# Fitting an antibody to a Fur family regulator

The surface this antibody covers is a mostly helical patch near the start of the target chain, where leucine and isoleucine side chains lie among charged and polar ones. The target is a Fur family peroxide stress response transcriptional regulator from Melghiribacillus thermohalophilus, and the binder is an Fv, a pair of heavy-chain and light-chain variable domains.

Target sequence: MVKTLNDTLQTLSRMGLRLTQQRIEILRYLEENRGHPSAEEIYKALKDHVPGLSLTTVYNNLKLLTDYGVINELPFGEGLSRYEWKDAGHYHVICESCGTVVDFQYPHLKEIEELANQLSHFQIKGHNLQIYGLCQTCKTSNRGDSS

Starting antibody: VH: EVQLQQSGPELVKPGASVKMSCKASGYTFTDFQIHWVKQKPGQGLEWIGYIKPSNGETKYNEKFKGKATLTSDKSSSTAYMELSSLTSEDSAVYYCARSSSFAYWGQGTLVTVSA VL: DIVMTQSPATLSVTPGDRVSLSCRASQSITILVHWYRQKSHESPRLLIKYANFLESGIPSRFSGSGSGSDFTLSINSVEPEDVGVYYCQNDVKLPYTFGSGTKLEIK

Backbone model:
Amino acid sequence: MVKTLNDTLQTLSRMGLRLTQQRIEILRYLEENRGHPSAEEIYKALKDHVPGLSLTTVYNNLKLLTDYGVINELPFGEGLSRYEWKDAGHYHVICESCGTVVDFQYPHLKEIEELANQLSHFQIKGHNLQIYGLCQTCKTSNRGDSS
Amino acid sequence: EVQLQQSGPELVKPGASVKMSCKASGYTFTDFQIHWVKQKPGQGLEWIGYIKPSNGETKYNEKFKGKATLTSDKSSSTAYMELSSLTSEDSAVYYCARSSSFAYWGQGTLVTVSA
Amino acid sequence: DIVMTQSPATLSVTPGDRVSLSCRASQSITILVHWYRQKSHESPRLLIKYANFLESGIPSRFSGSGSGSDFTLSINSVEPEDVGVYYCQNDVKLPYTFGSGTKLEIK
């Protein structure tokens, strides 16, 4: 399900979350950008026009918004997560070396959910899929071993 | 410091085209959308559309489809708007502005369409 | 399209007056409304974002309020430098739309 910023703000408000300027600006940045920024990149982009913004408050807001389910966190090593606006209908390929994230456009893999239903007897609500490897740069600049 | 520097005024004939520029500095160009706004003399503001420099995606106000064409060049951090088939109704100041509540505006490009 | 209706069209005041400018959206929206002032021969300047957040560098005499469909910009004590045209802007959905403006004048 693709939501607008307005829909997302309505949803968060109904769930009891206060709509601070910092949260709105972080959400707007993610909605407007298709990249997968780190907390540091978000901070650098917003620090000059969002009062009171610090890297710590960016990180705390990103964790909160992830917990509320309106953005995705893409883990890459300890403390190196990337973040994105929550969209349906794509998967991710993540470089294990540099943390670059590329979107993998592919139809929703209903078959794995159906198999999970048959084997677990759960009502399946969805899945996440992350694919790992080496990006074009890292695989060619590497001495053939990227462990 | 974020700045949007627009190209200079244009005097053009009806039926011609004009292409104006908006050069961005002081931030990462691909992080934000560039929007364009029209203001006829003595009148209000009218949103034309935007471009996302990161991937070239555009959206247009229906009123300006076929009139305005938005492009950008990442290497020069410059957004462009071309207006085609000019008439006197196109005489206006055209602003560029950066997204996330338009805190940053260019100085405007005056287009005058005169026979 | 969301229509943003501003009133009054013109407001003539004396320095020191408290004034309020109205902006009404044709649909219920959250707080995705912004306010700008445009002085003669200048670009618009952002004053208030998201209905009630004062932009950095804007004097504290400016404030914004409202939600849903009714939004207000207030100037607690008008100064001569506040002359200009004030616009509200829909930021909810495309096309973005501006109100027709309120011209603030000093008597």

Every structure and outcome here is a computed prediction, untested by experiment. Residues are numbered sequentially along each chain, not by an antibody scheme. Each variant makes one or more swaps in the template, the best design so far.

1. Light-chain Asp91→Gly removes a CDR-L3 side chain that forms a salt bridge with the target's Arg28. The swap is predicted to weaken binding. Glycine holds Arg28 through a backbone hydrogen bond, and light-chain Thr30 stops packing against target Asn6. The hydrogen bond is probably a poor substitute for the charge pair.

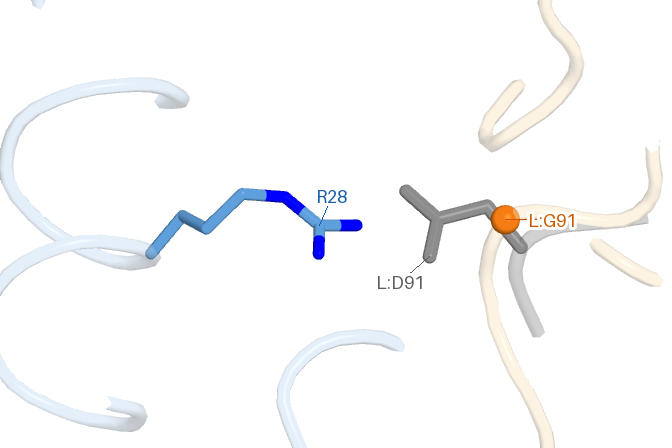
Light-chain Asp91→Gly beside target Arg28, with the old side chain in gray, the new residue in orange and the target in blue. The close-ups each come from a single predicted structure, whose polar contacts are dashed; the text follows the consensus of the predictions, so the two can differ.

2. Light-chain Leu32→Asp puts a charge in CDR-L1, where leucine rests against the target's Leu5, Asn6 and Leu9. The prediction hardly moves, and the template keeps leucine. Aspartate touches only Asn6, and light-chain Thr30 loses its packing, while light-chain Phe53 picks up target Ile24. That gain may offset the losses.

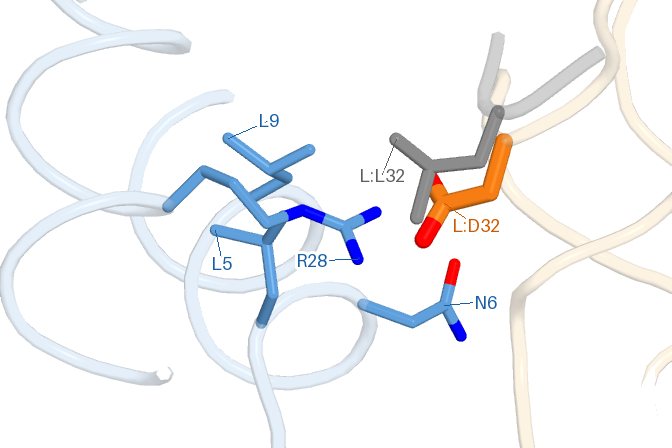
Light-chain Leu32→Asp with target Leu5, Asn6, Leu9 and Arg28.

3. Light-chain Phe53→Gln replaces a CDR-L2 ring lying against the target's Thr20 and Gln21 with a flexible amide. By the model, this variant is far less likely to bind. It has no reliable placement on the target, so its contacts cannot be read. A broad, flat side chain may be needed to seat this loop.

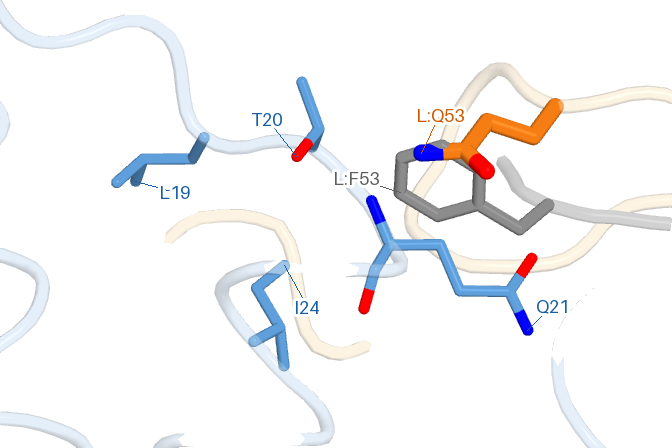
Light-chain Phe53→Gln with target Leu19, Thr20, Gln21 and Ile24.

4. Light-chain Tyr50→Phe takes the hydroxyl off another CDR-L2 ring, which packs against the target's Ile24 and Glu25. The modelled interface improves, and the variant becomes the template. Phenylalanine keeps the same partners, while heavy-chain Phe32 gains contact with target Ala45 and Leu46. The hydroxyl seems dispensable, and losing it may let the whole Fv settle more snugly.

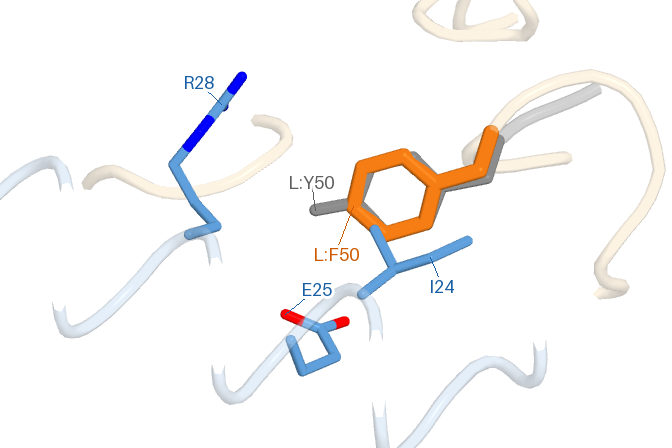
Light-chain Tyr50→Phe next to target Ile24, Glu25 and Arg28.

5. Light-chain Phe50→Leu exchanges that ring over the target's Ile24 and Glu25 for a smaller, branched hydrophobic group. The predicted effect is strongly negative. No trustworthy bound arrangement emerges. Since tyrosine and phenylalanine both fit here, the site probably depends on aromatic size and shape as well as hydrophobicity.

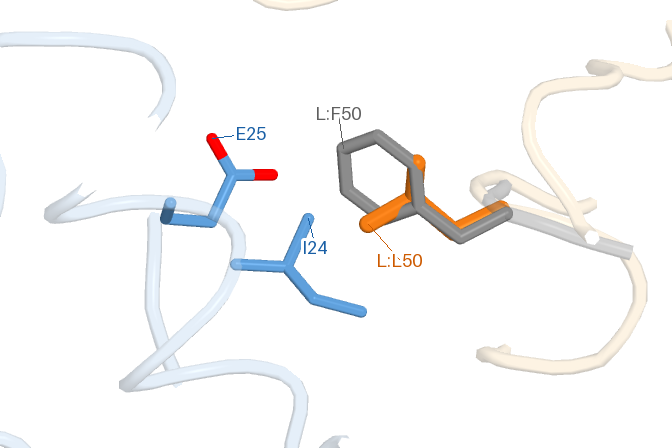
Light-chain Phe50→Leu with target Ile24 and Glu25.

6. Heavy-chain Phe32→Arg/Ser100→Phe alters two loops. In CDR-H1, Phe32 contacts the target's Ala45 and Leu46, and in CDR-H3, Ser100 lies against target Arg28. The pair comes out behind in the prediction. The new arginine only grazes Ala45, while the new ring meets target Arg28, Tyr29 and Glu32. Backbone hydrogen bonds from heavy-chain Asp31 and light-chain Asp91 disappear. Lost hydrophobic packing, added bulk or both could be responsible.

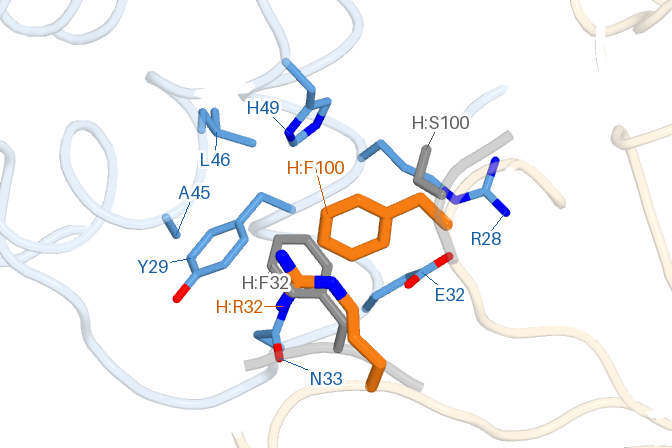
Heavy-chain Phe32→Arg/Ser100→Phe among target residues including Arg28, Tyr29, Glu32, Ala45 and Leu46.

7. Heavy-chain Lys52→Arg keeps the positive charge on a CDR-H2 residue that hydrogen-bonds to the backbone of target Glu32. This is predicted to strengthen binding, and it carries forward. Arginine reaches the backbones of both Glu31 and Glu32 and leans on the target's Arg34, although heavy-chain Asp31 loses a backbone hydrogen bond to target Asn33. The guanidinium group's wider bonding reach and flat face plausibly outweigh repulsion between the arginines.

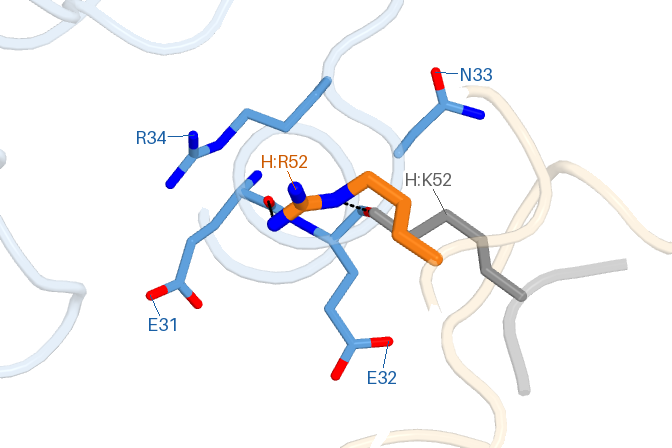
Heavy-chain Lys52→Arg alongside target Glu31, Glu32, Asn33 and Arg34.

8. Heavy-chain Thr30→Gln lengthens a CDR-H1 residue whose backbone hydrogen-bonds to the target's Asn33. Predicted binding is essentially unchanged, so threonine stays. Glutamine makes only glancing contact with Asn33, which suggests that the original bond contributes little.

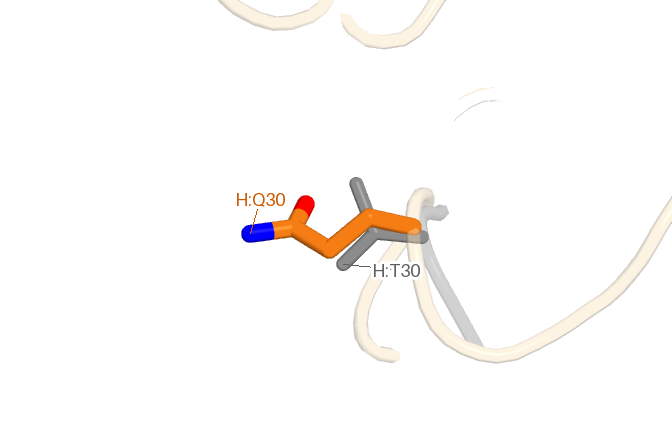
Heavy-chain Thr30→Gln, with no target residue near enough to draw.

9. Heavy-chain Gln33→Arg adds a positive charge where CDR-H1 packs against the target's Glu32. The variant comes out level in the prediction and is not adopted. Arginine forms salt bridges with target Glu31 and Glu32, but also approaches target Arg28. That repulsion, together with the cost of stripping water from charged groups, may cancel the benefit.

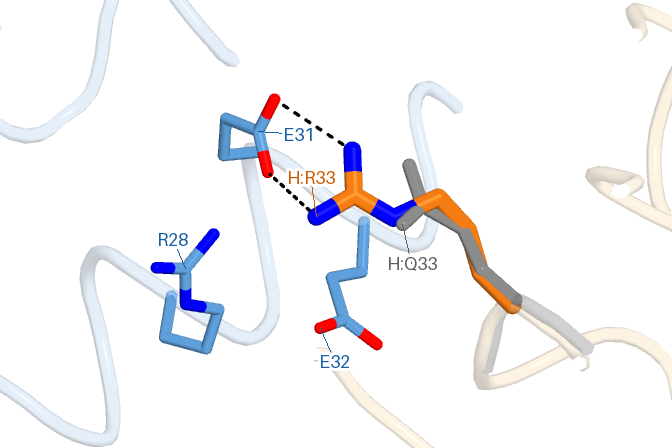
Heavy-chain Gln33→Arg with target Arg28, Glu31 and Glu32.

10. Heavy-chain Ser99→Tyr places a large ring in CDR-H3, where serine hydrogen-bonds to the target's Glu32. The modelled interface deteriorates sharply. Tyrosine both bonds to and packs against target Arg28 and Glu32, yet heavy-chain Phe32, Gln33 and Arg52 lose their packing against target Tyr29, Glu32 and Arg34, respectively. The ring probably makes its own contacts at the price of wedging neighbouring loops away.

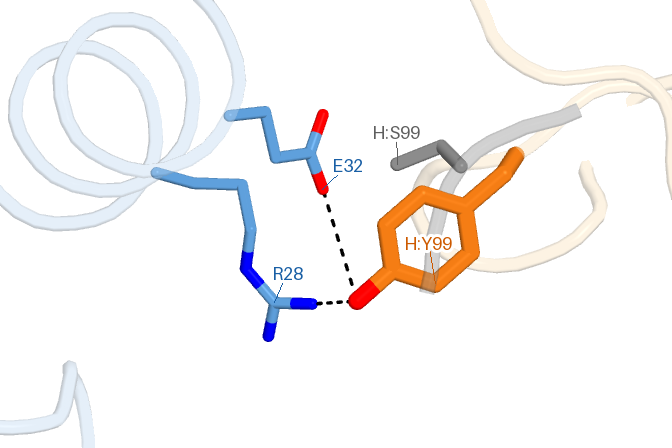
Heavy-chain Ser99→Tyr beside target Arg28 and Glu32.

11. Heavy-chain Asp31→Arg/Arg52→Glu reverses two charges. Asp31, in CDR-H1, hydrogen-bonds to the target's Tyr29 and Asn33, while Arg52 holds the target backbone at Glu31 and Glu32 and rests on Arg34. Binding is predicted to weaken greatly. The new arginine merely brushes target Tyr29, Asn33, Glu41 and Ala45, and the glutamate scarcely reaches Glu32 and Asn33. Lost hydrogen bonds are the likely cause, though neither swap can be singled out.

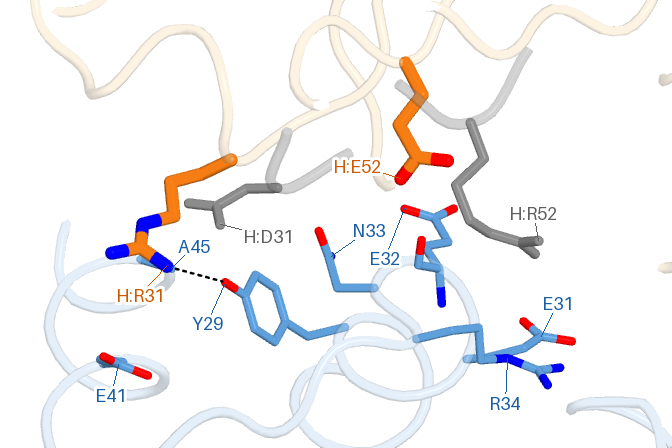
Heavy-chain Asp31→Arg/Arg52→Glu with target Tyr29, Glu31 through Arg34, Glu41 and Ala45.

12. Heavy-chain Glu57→Asp/Ser100→Trp shortens a CDR-H2 residue with no consistent target contact and enlarges a CDR-H3 serine that now bonds to target Glu32 through backbone and side chain. This variant falls far behind in the prediction. Aspartate finds no lasting partner. Tryptophan bonds to Glu32 and spreads over target Arg28, Tyr29, Leu46 and His49, but heavy-chain Phe32 and Arg52 lose packing. Crowding by tryptophan is plausible, although the swaps are not tested separately.

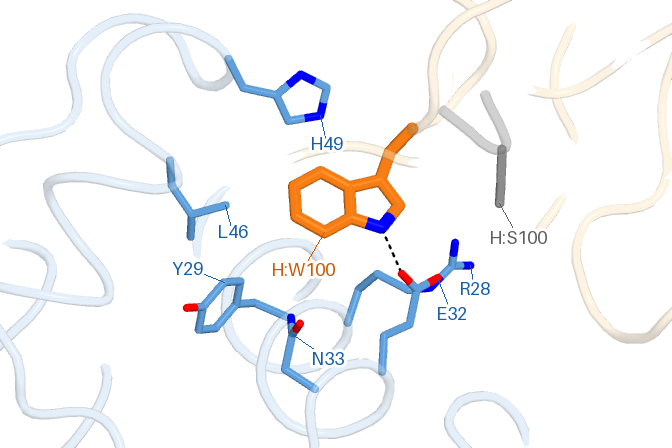
Heavy-chain Ser100→Trp, with the old binder overlaid on the new pose, near target residues including Arg28, Tyr29, Glu32, Leu46 and His49.

13. Light-chain Phe53→Trp enlarges the CDR-L2 ring, which in this template sits against the target's Gln21. The predicted effect is neutral, and phenylalanine remains. Tryptophan keeps the same contact. Set beside the glutamine variant, this suggests that an aromatic face matters here, while extra ring area adds little.

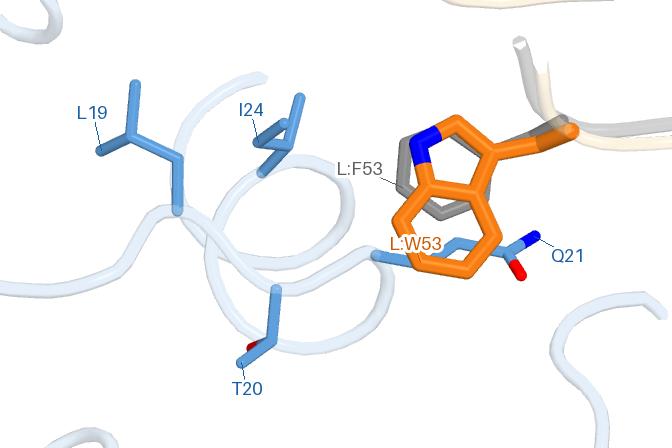
Light-chain Phe53→Trp with target Leu19, Thr20, Gln21 and Ile24.

14. Light-chain Ile29→Asp/Thr30→Ser changes adjacent CDR-L1 residues. Ile29 only skims the target's Asn6, whereas Thr30 hydrogen-bonds to Asn6 and packs against it and Gln10. By the model, the variant is more likely to bind, and both swaps enter the template. Serine makes little contact, but Asp29 forms backbone hydrogen bonds to Asn6 and Gln10. Light-chain Ile31 also gains a backbone bond to Asn6 and packs against target Leu9 and Gln10. Together, the swaps appear to reposition the loop along the helix.

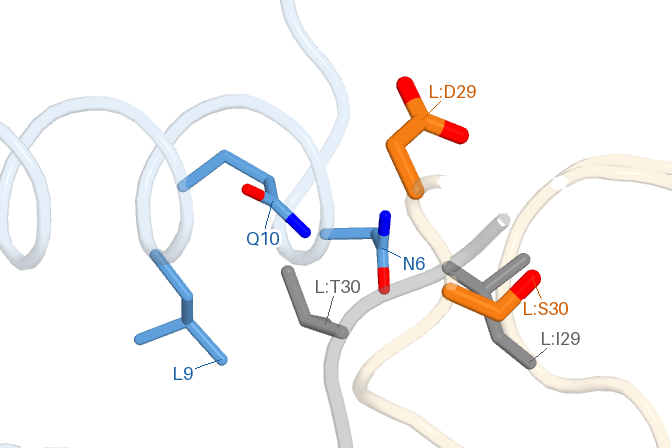
Light-chain Ile29→Asp/Thr30→Ser facing target Asn6, Leu9 and Gln10.

15. Heavy-chain Phe32→Glu substitutes an acid for the CDR-H1 ring that now contacts the target's Tyr29 and Leu46. The modelled interface deteriorates. Glutamate loses that packing and sits near the target's own Glu32, while light-chain Asp29 and Ile31 lose their backbone bonds to target Asn6. A negative charge probably suits neither the hydrophobic patch nor its acidic neighbour.

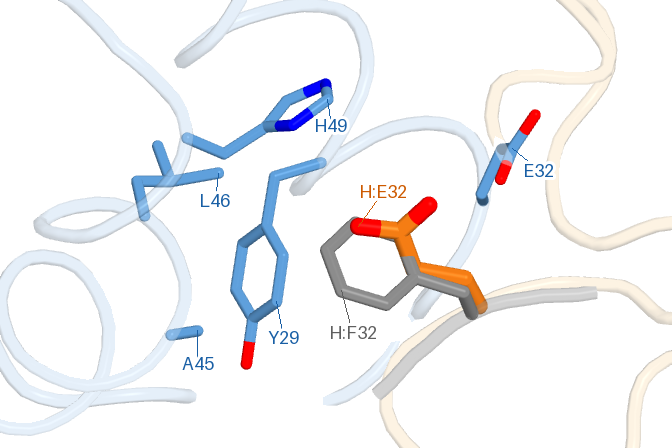
Heavy-chain Phe32→Glu with target Tyr29, Glu32, Ala45, Leu46 and His49.

16. Heavy-chain Arg52→Glu/Tyr104→Asn replaces the arginine that bonds to the target's Glu32 backbone and leans on Arg34, along with a CDR-H3 tyrosine that just reaches target His49. The predicted effect is negative, so the template stands. Glutamate packs against Glu32 and Arg34 and bonds to the Arg34 backbone, while asparagine has no regular contact. Heavy-chain Thr30 and Ser54 lose hydrogen bonds to target Asn33. Such losses may outweigh the relief of charge repulsion, but either swap could be responsible.

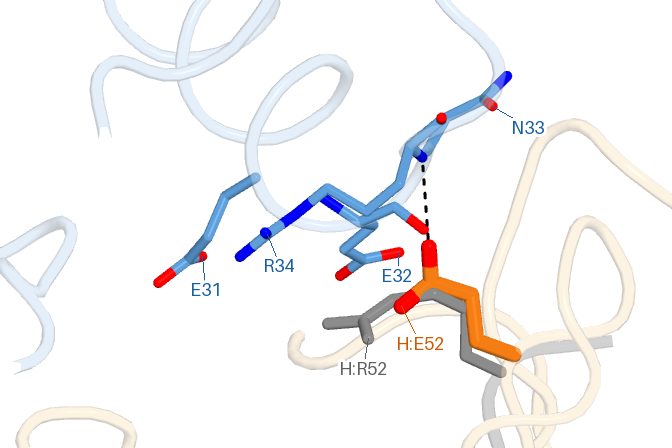
Heavy-chain Arg52→Glu alongside target Glu31, Glu32, Asn33 and Arg34.

The best design overall is variant 14, which combines heavy-chain Lys52→Arg with light-chain Ile29→Asp/Thr30→Ser/Tyr50→Phe. It comes out far ahead of the starting antibody in the prediction, and its interface is modelled with confidence.

Final antibody: VH: EVQLQQSGPELVKPGASVKMSCKASGYTFTDFQIHWVKQKPGQGLEWIGYIRPSNGETKYNEKFKGKATLTSDKSSSTAYMELSSLTSEDSAVYYCARSSSFAYWGQGTLVTVSA VL: DIVMTQSPATLSVTPGDRVSLSCRASQSDSILVHWYRQKSHESPRLLIKFANFLESGIPSRFSGSGSGSDFTLSINSVEPEDVGVYYCQNDVKLPYTFGSGTKLEIK

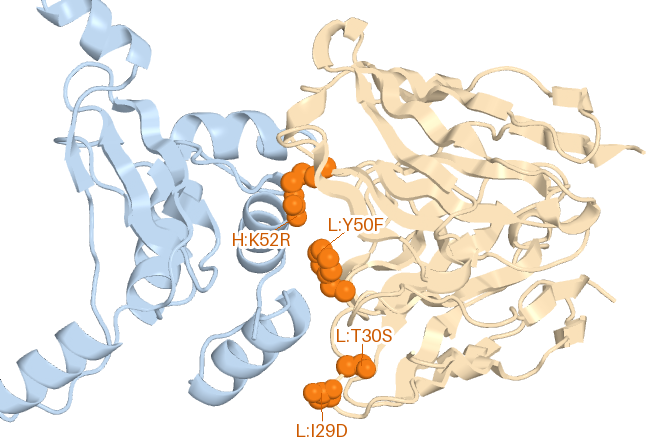
The whole final complex, with the target in pale blue, the binder in pale orange and side chains that differ from the start as orange spheres.

So what does this target want from a binder? On the light chain, the predictions favor aromatic rings in CDR-L2: phenylalanine at position 50 against target Ile24 and Glu25, and phenylalanine or tryptophan at 53 against target Gln21. They also favor light-chain Asp91 paired with target Arg28, and the light-chain Asp29/Ser30 combination, with which the CDR-L1 backbone meets target Asn6 and Gln10.

On the heavy chain, they favor Phe32 over the target's Tyr29 and Leu46, and arginine at 52 reaching the target backbone at Glu32. Small serines at heavy-chain 99 and 100 hydrogen-bond to that same glutamate, and heavy-chain Asp31 bonds to target Tyr29.

The predictions argue against removing either CDR-L2 ring, putting a charge at heavy-chain 32 or adding bulk at heavy-chain 99. Large rings at heavy-chain 100 and charge reversals at heavy-chain 31 and 52 also look unfavorable, though that evidence comes only from paired swaps. Extra contacts at one position are a poor guide by themselves: the modelled interface tends to do best when a side chain fits its own spot and lets the neighbouring loops keep theirs.